Editing a minibinder against a histidine phosphatase family protein

The target is a histidine phosphatase family protein from the Terrabacteria group.

Target sequence: MKTIVLMRHAKSDWGAQYESDFQRPLNTRGLRDAPVMAAFLARHKLLPAMVVTSPAQRARVTADYVVREDMFSGELIEDDRIYLASATMLLDVVHDLPEAIDSVMLVGHNPGMEDLISTLSGGVVRMPTAAIASLRLHTDAWADVQPGSAHLQWLVKPKILR

Starting minibinder sequence: MKTPFEQMAADFDAYVKANYPDMEIDGEPLENGEAWLDVEVDLDNPELVLNAPQIVEDFVAEYGFEAELQSPTYQDGTLYQSFTIRKKKR

Predicted structure:
Amino acid sequence: MKTIVLMRHAKSDWGAQYESDFQRPLNTRGLRDAPVMAAFLARHKLLPAMVVTSPAQRARVTADYVVREDMFSGELIEDDRIYLASATMLLDVVHDLPEAIDSVMLVGHNPGMEDLISTLSGGVVRMPTAAIASLRLHTDAWADVQPGSAHLQWLVKPKILR
Amino acid sequence: MKTPFEQMAADFDAYVKANYPDMEIDGEPLENGEAWLDVEVDLDNPELVLNAPQIVEDFVAEYGFEAELQSPTYQDGTLYQSFTIRKKKR
């Protein structure tokens, strides 16, 4: 049974000094919220077995908080395709996930994250920054995932946990 | 050096923080010069709920953009509004 966990990067700092969009950092709120969300996953034994993140700094730093949890024991990988990805591109990433791993988190961006939830499950939900959604897949293989292949198990966001 | 959208987003974020504590924004650049703007409004502020789309439209217009509102969503005491941001055609 496979589970895909979708996390939108935490809140970014448009006012910071950075050279490119890839380098736009988290703001103070994002730096507070990301570890709160990571701790929630650890406390409830919901940490994924693997994390794949957009290489944008705001996404990578968000992912770093998840993988720093003491109970996390898997790999963190960057995948350029997740950067500002559409749902179609995110689905291509899902199709390439290692079949030996049963729980994978993608850390990325809207609107693609919300659109993927809708494509896979039919659920229409909003994912504010740092929100996490878990989808249970009806398929046994990542390569077989297609529209309608999942249901939304849960969604949490920082506002609920503060 | 910030793109025009990035400069607008930085200025808008500062403006919202200074004037509308019950409102938050974020966004992403998209391909083809478009962008996505997310806006959250606390439902306990009904005047802001009513006015937020116009606030967005007016602000982005000062930077030569126009905003197209996507269907708003009410979730967990919050109004979520998303906009596609495009350069105005002249």

Every structure and binding outcome described here is a computational prediction, and none has been measured.

Design 1. With the binder edits A10V and E24Y, the design is predicted to bind more weakly than the start, which remains the running best. In the first helix, V10 keeps alanine's contact with target W14 and also reaches G15. In the first strand, E24 forms a salt bridge with target R29, whereas Y24 only grazes it. Losing that pairing may be the cost, although binder E40 takes up R29 and neither edit is tested alone.

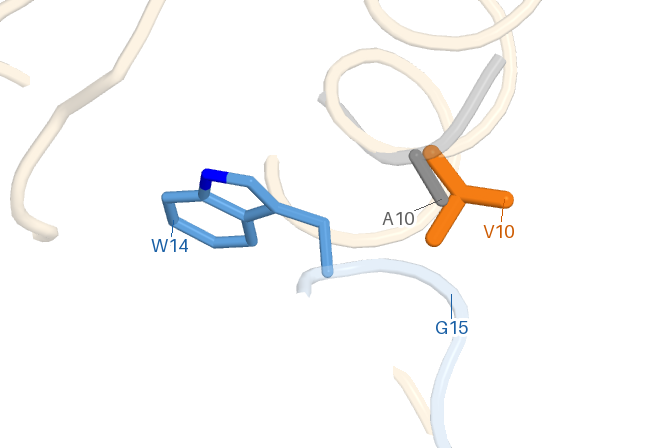
Binder edit A10V beside target W14 and G15, with the old side chain gray, the new one orange and target residues blue. Each close-up shows one of several predicted models, with close polar atoms joined by dashes; some don't hold up in repeat predictions, and the text doesn't count them.

Design 2. D26L and D76Y together score below the start and are dropped. In the first strand, D26 forms a salt bridge with target K11 and a hydrogen bond with W14; leucine can make neither and rests against P128. The loop residue Y76 trades aspartate's salt bridge with target K157 for packing on K157 and I160 and a hydrogen bond to the L155 backbone. Removing acids from basic surroundings plausibly outweighs the new contacts.

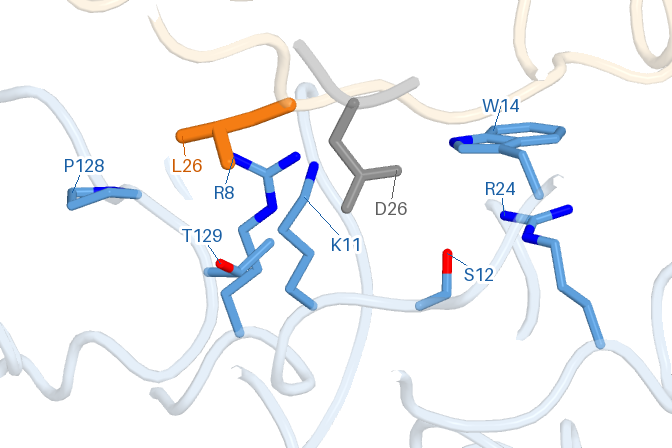
Binder edit D26L among target R8, K11, S12, W14, R24, P128 and T129.

Design 3. D26E is predicted to bind more tightly and becomes the running best. Glutamate keeps the salt bridge with target K11 and, in place of the hydrogen bond to W14, pairs with R24, hydrogen-bonds to the side chain and backbone of S12, and packs against H9 and T129. The extra methylene seems to carry the same charge further into a polar, basic pocket.

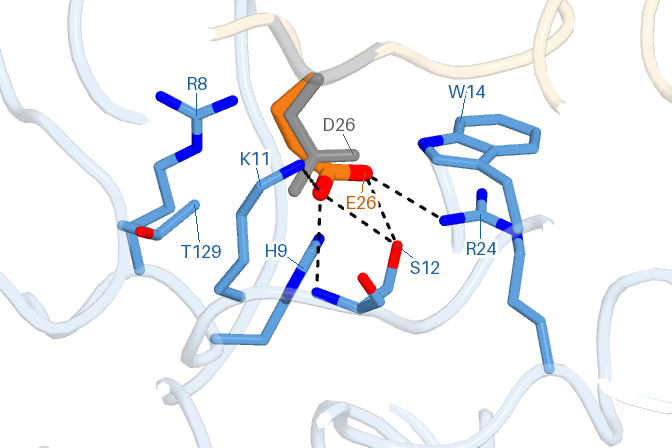
Binder edit D26E among target R8, H9, K11, S12, W14, R24 and T129.

Design 4. P72E is predicted to be beneficial and is carried forward with D26E. Neither proline nor glutamate at this third-strand position touches the target consistently, so direct contacts do not explain the gain. The neighbouring binder residue S71 does acquire a hydrogen bond to target R126. Replacing proline may relax the strand, or the added charge may suit the basic surface.

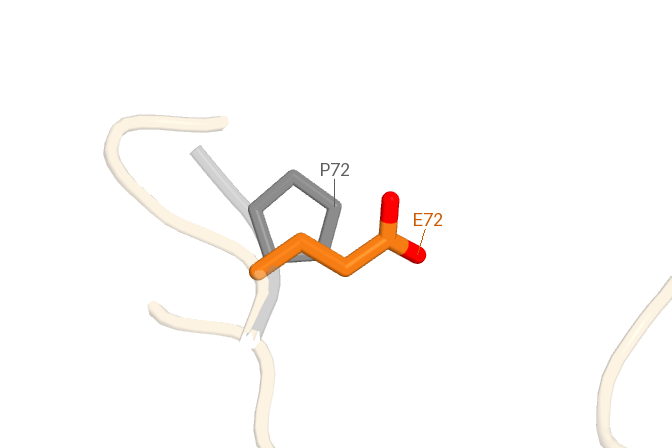
Binder edit P72E, with no target residue near enough to be drawn.

Design 5. W36Y is predicted to be neutral, and the running best keeps its tryptophan. Both rings pack against target P111 from the second strand, and tyrosine adds hydrogen bonds to N110 and R126. Meanwhile, binder D38 loses its hydrogen bond to N110, and binder Y80 loses its backbone hydrogen bond to R126. The gains and losses appear to cancel.

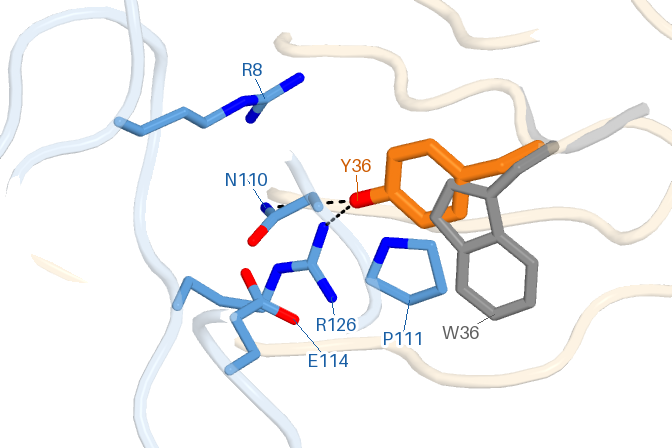
Binder edit W36Y near target R8, N110, P111, E114 and R126.

Design 6. I25L and E40L together are predicted to be tolerated, without displacing the running best. Position 25, in the first strand, hydrogen-bonds to target K11 through its backbone, which leucine does just as isoleucine does. In the second strand, L40 lies against target P128 as E40 does. Neither contact seems to require the original side chain.

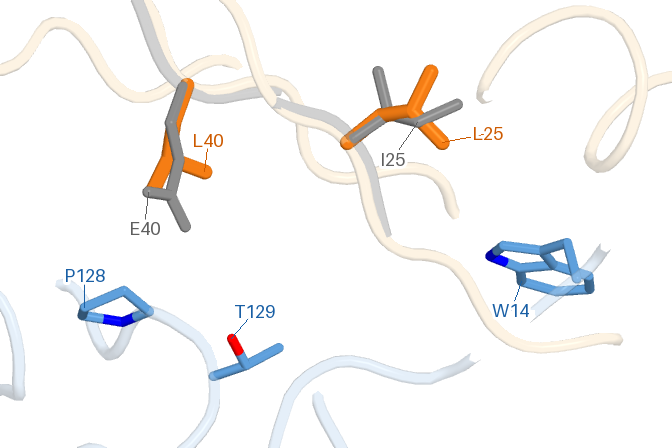
Binder edits I25L and E40L near target W14, P128 and T129.

Design 7. With E26R, the modelled interaction gets far weaker, and the edit is discarded. In the running best, E26 pairs with target R24 and hydrogen-bonds to S12 and W14. Arginine gives these up and, despite a hydrogen bond to T129, puts a positive charge close to target R8, K11 and R29. The backbone hydrogen bond from binder G27 to target R24 also disappears. Repulsion within the basic pocket is the likely cause.

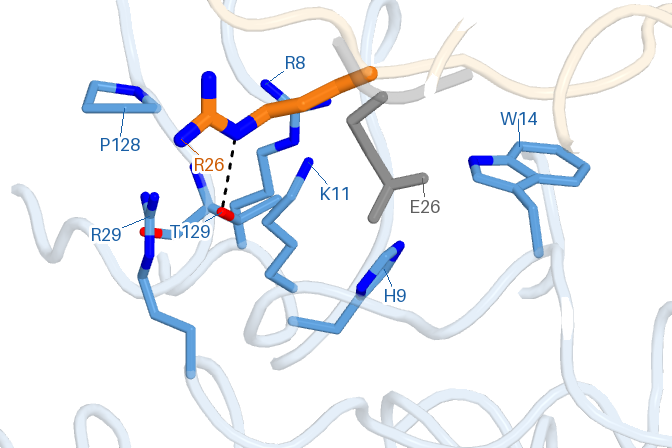
Binder edit E26R among target R8, H9, K11, W14, R29, P128 and T129.

Design 8. The pair A10Q and E28D is predicted to be deleterious and is not kept. Q10 only brushes target W14, against which alanine packs. In the first strand, D28 retains glutamate's salt bridges with target R24 and R58 and its hydrogen bonds to H9 and H109, but no longer reaches L84. Binder E26 also loses its hydrogen bond to W14. Poorer packing at either edited position could be responsible.

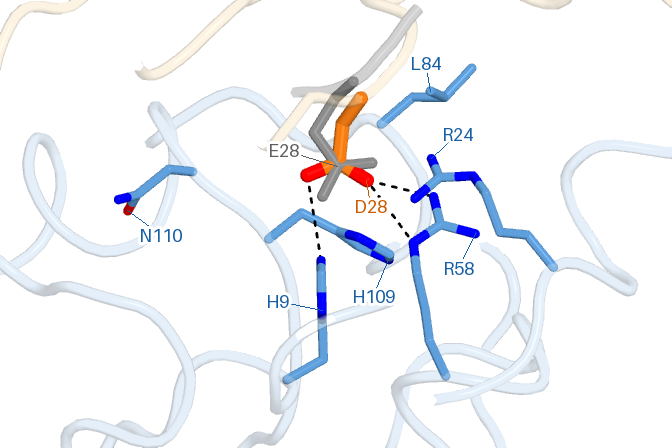
Binder edit E28D among target H9, R24, R58, L84, H109 and N110.

Design 9. K17E and Y74E together strengthen the modelled interaction, and both enter the running best. In the first helix, K17 has no persistent target contact, while E17 forms a salt bridge with target R29. Position 74, in the third strand, makes no lasting contact as either residue, and binder D76 loses its salt bridge with target K157. The R29 pairing is the visible candidate for the gain, but both edits make the binder more negative and their effects cannot be separated.

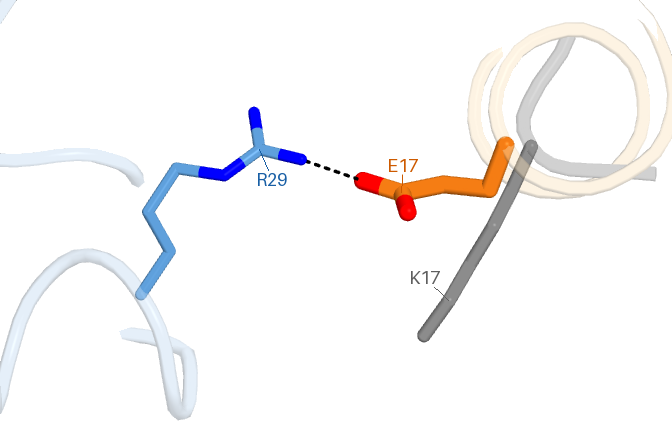
Binder edit K17E beside target R29.

Design 10. T78E scores level with the running best and is left out. In the fourth strand, threonine only skims target K157 and K159, whereas glutamate packs against K159 and forms a salt bridge with it. The pairing brings no predicted benefit, perhaps because a flexible surface lysine is served nearly as well by water.

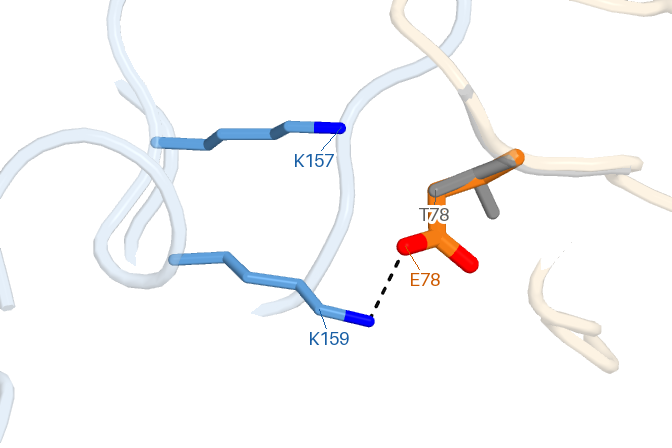
Binder edit T78E near target K157 and K159.

Design 11. D42T with Y80K is predicted to bind more weakly, so the running best stands. In the second strand, T42 loses only aspartate's faint contact with target K159. In the fourth, Y80 packs against target R126 and P128 and hydrogen-bonds to K157 and, through its backbone, to R126. Lysine still touches R126 and gains a salt bridge with E114 and a hydrogen bond to the M127 backbone, but it loses the other contacts and brings positive charge near R8 and R126. This makes Y80K the likelier cause, though it is not isolated.

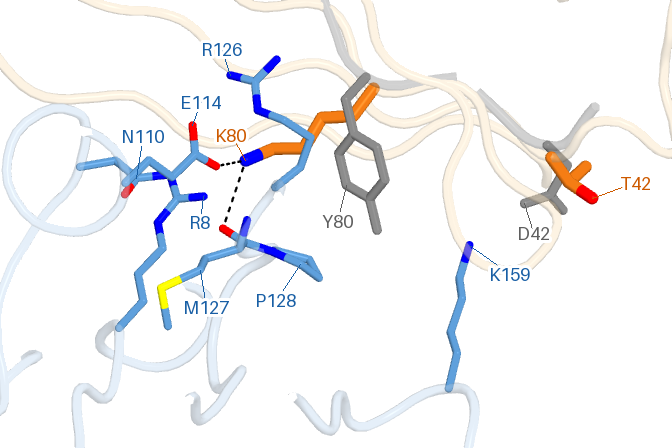
Binder edits Y80K and D42T near target R8, N110, E114, R126, M127, P128 and K159.

Design 12. E28D combined with S82T scores below the running best and is set aside. D28 again pairs with target R24 and R58; this time it keeps L84 but loses glutamate's contacts with H9 and H109. In the fourth strand, T82 fails to keep serine's hydrogen bond to target R126. Both designs containing D28 sacrifice some contact, suggesting that aspartate is too short, but each carries a second edit that could account for the result.

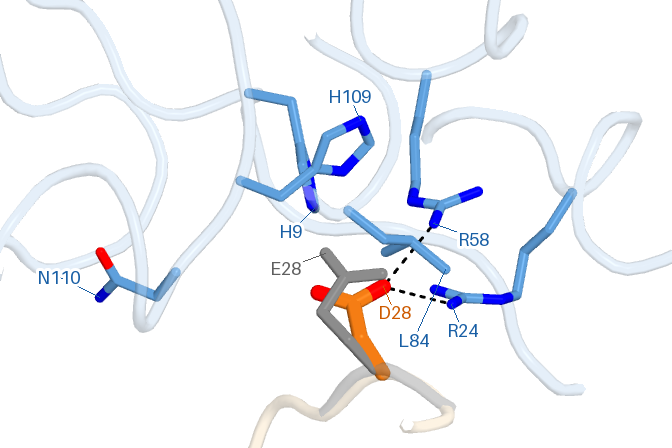
Binder edit E28D with target H9, R24, R58, L84, H109 and N110 around it.

Design 13. D42L is predicted to be neutral, and aspartate stays. Both side chains make only glancing contact with target K159, so the charge here seems to matter little. That tolerance adds indirect support for Y80K as the costly edit in design 11.

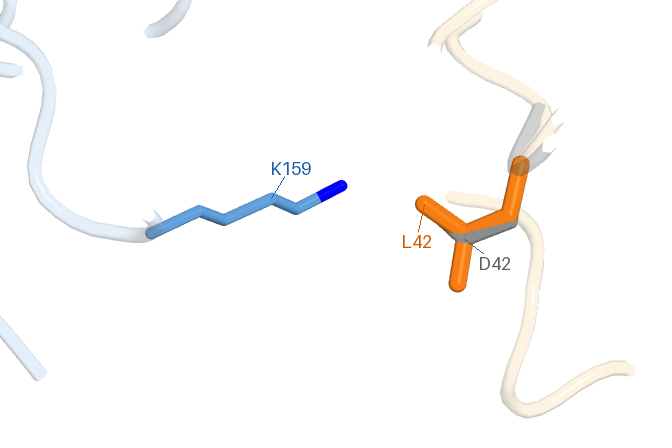
Binder edit D42L near target K159.

Design 14. S82I is predicted to be damaging and is not retained. Isoleucine has no hydroxyl to replace serine's hydrogen bond with target R126 and hardly meets that residue. Hydrogen bonds from binder G27 to target R24 and from binder D38 to target N110 are lost too. Since threonine has a hydroxyl yet also misses R126, the position probably needs a small, unbranched side chain as well as a polar one.

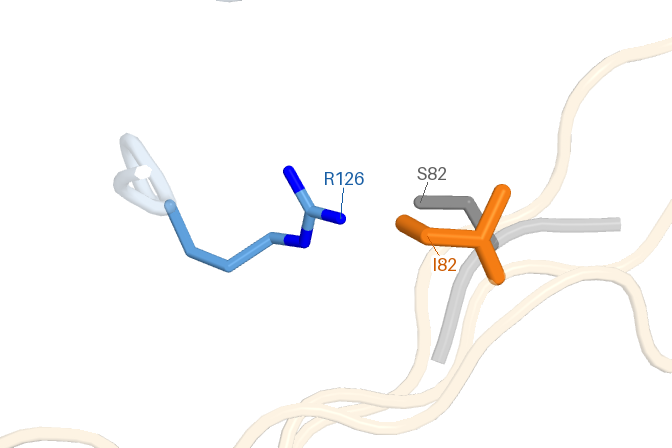
Binder edit S82I beside target R126.

Design 15. E72Y weakens the modelled interaction, leaving the running best unchanged. Glutamate now lightly touches target R126, while tyrosine makes no stable contact. Such sparse contacts explain little, but glutamate outscores both proline and tyrosine, which points to a benefit from negative charge beyond simply removing proline.

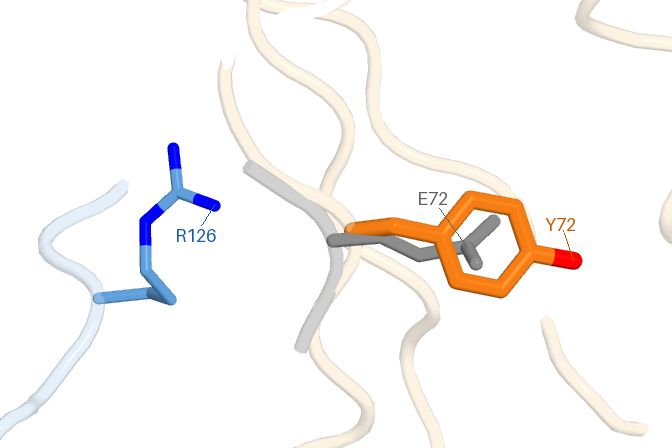
Binder edit E72Y near target R126.

The best design overall is design 9, which carries K17E, D26E, P72E and Y74E. It scores far above the start, and its interface is predicted with confidence.

Final minibinder sequence: MKTPFEQMAADFDAYVEANYPDMEIEGEPLENGEAWLDVEVDLDNPELVLNAPQIVEDFVAEYGFEAELQSETEQDGTLYQSFTIRKKKR

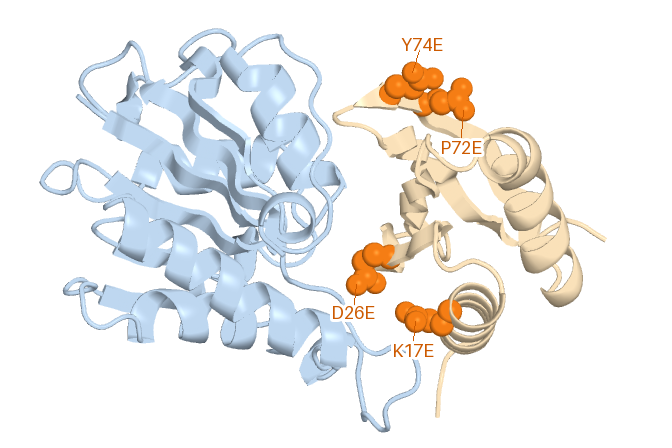
The whole final complex, with the target pale blue, the binder pale orange and side chains that differ from the start shown as orange spheres.

The predictions favor an acidic binder for this largely basic site. The clearest preference is for glutamate at binder position 26, reaching target S12 and R24, where it outperforms aspartate and where arginine is strongly disfavored. Binder E28 engages target H9, R24, R58 and H109, and probably also needs its full length. Binder E17 and E24 pair with target R29, and D38 with R8. Glutamate is also favored at position 72, despite having little direct contact.

Around these charges, the modelled interface rests on packing and hydrogen bonds. The binder's first helix covers target W14 with F5, A9 and A10, while tryptophan or tyrosine at position 36 covers target P111. Target R126 is held by binder S71, T73, Q75, Y80 and S82, with a small hydroxyl side chain favored at 82 and, less certainly, an aromatic ring at 80. Positions 25, 40, 42 and 78 accept the replacements tried, without predicted gain. The predictions argue against positive charge near target R8, K11 and R126, against exchanging well-paired acids for uncharged residues, and against branched side chains at binder position 82.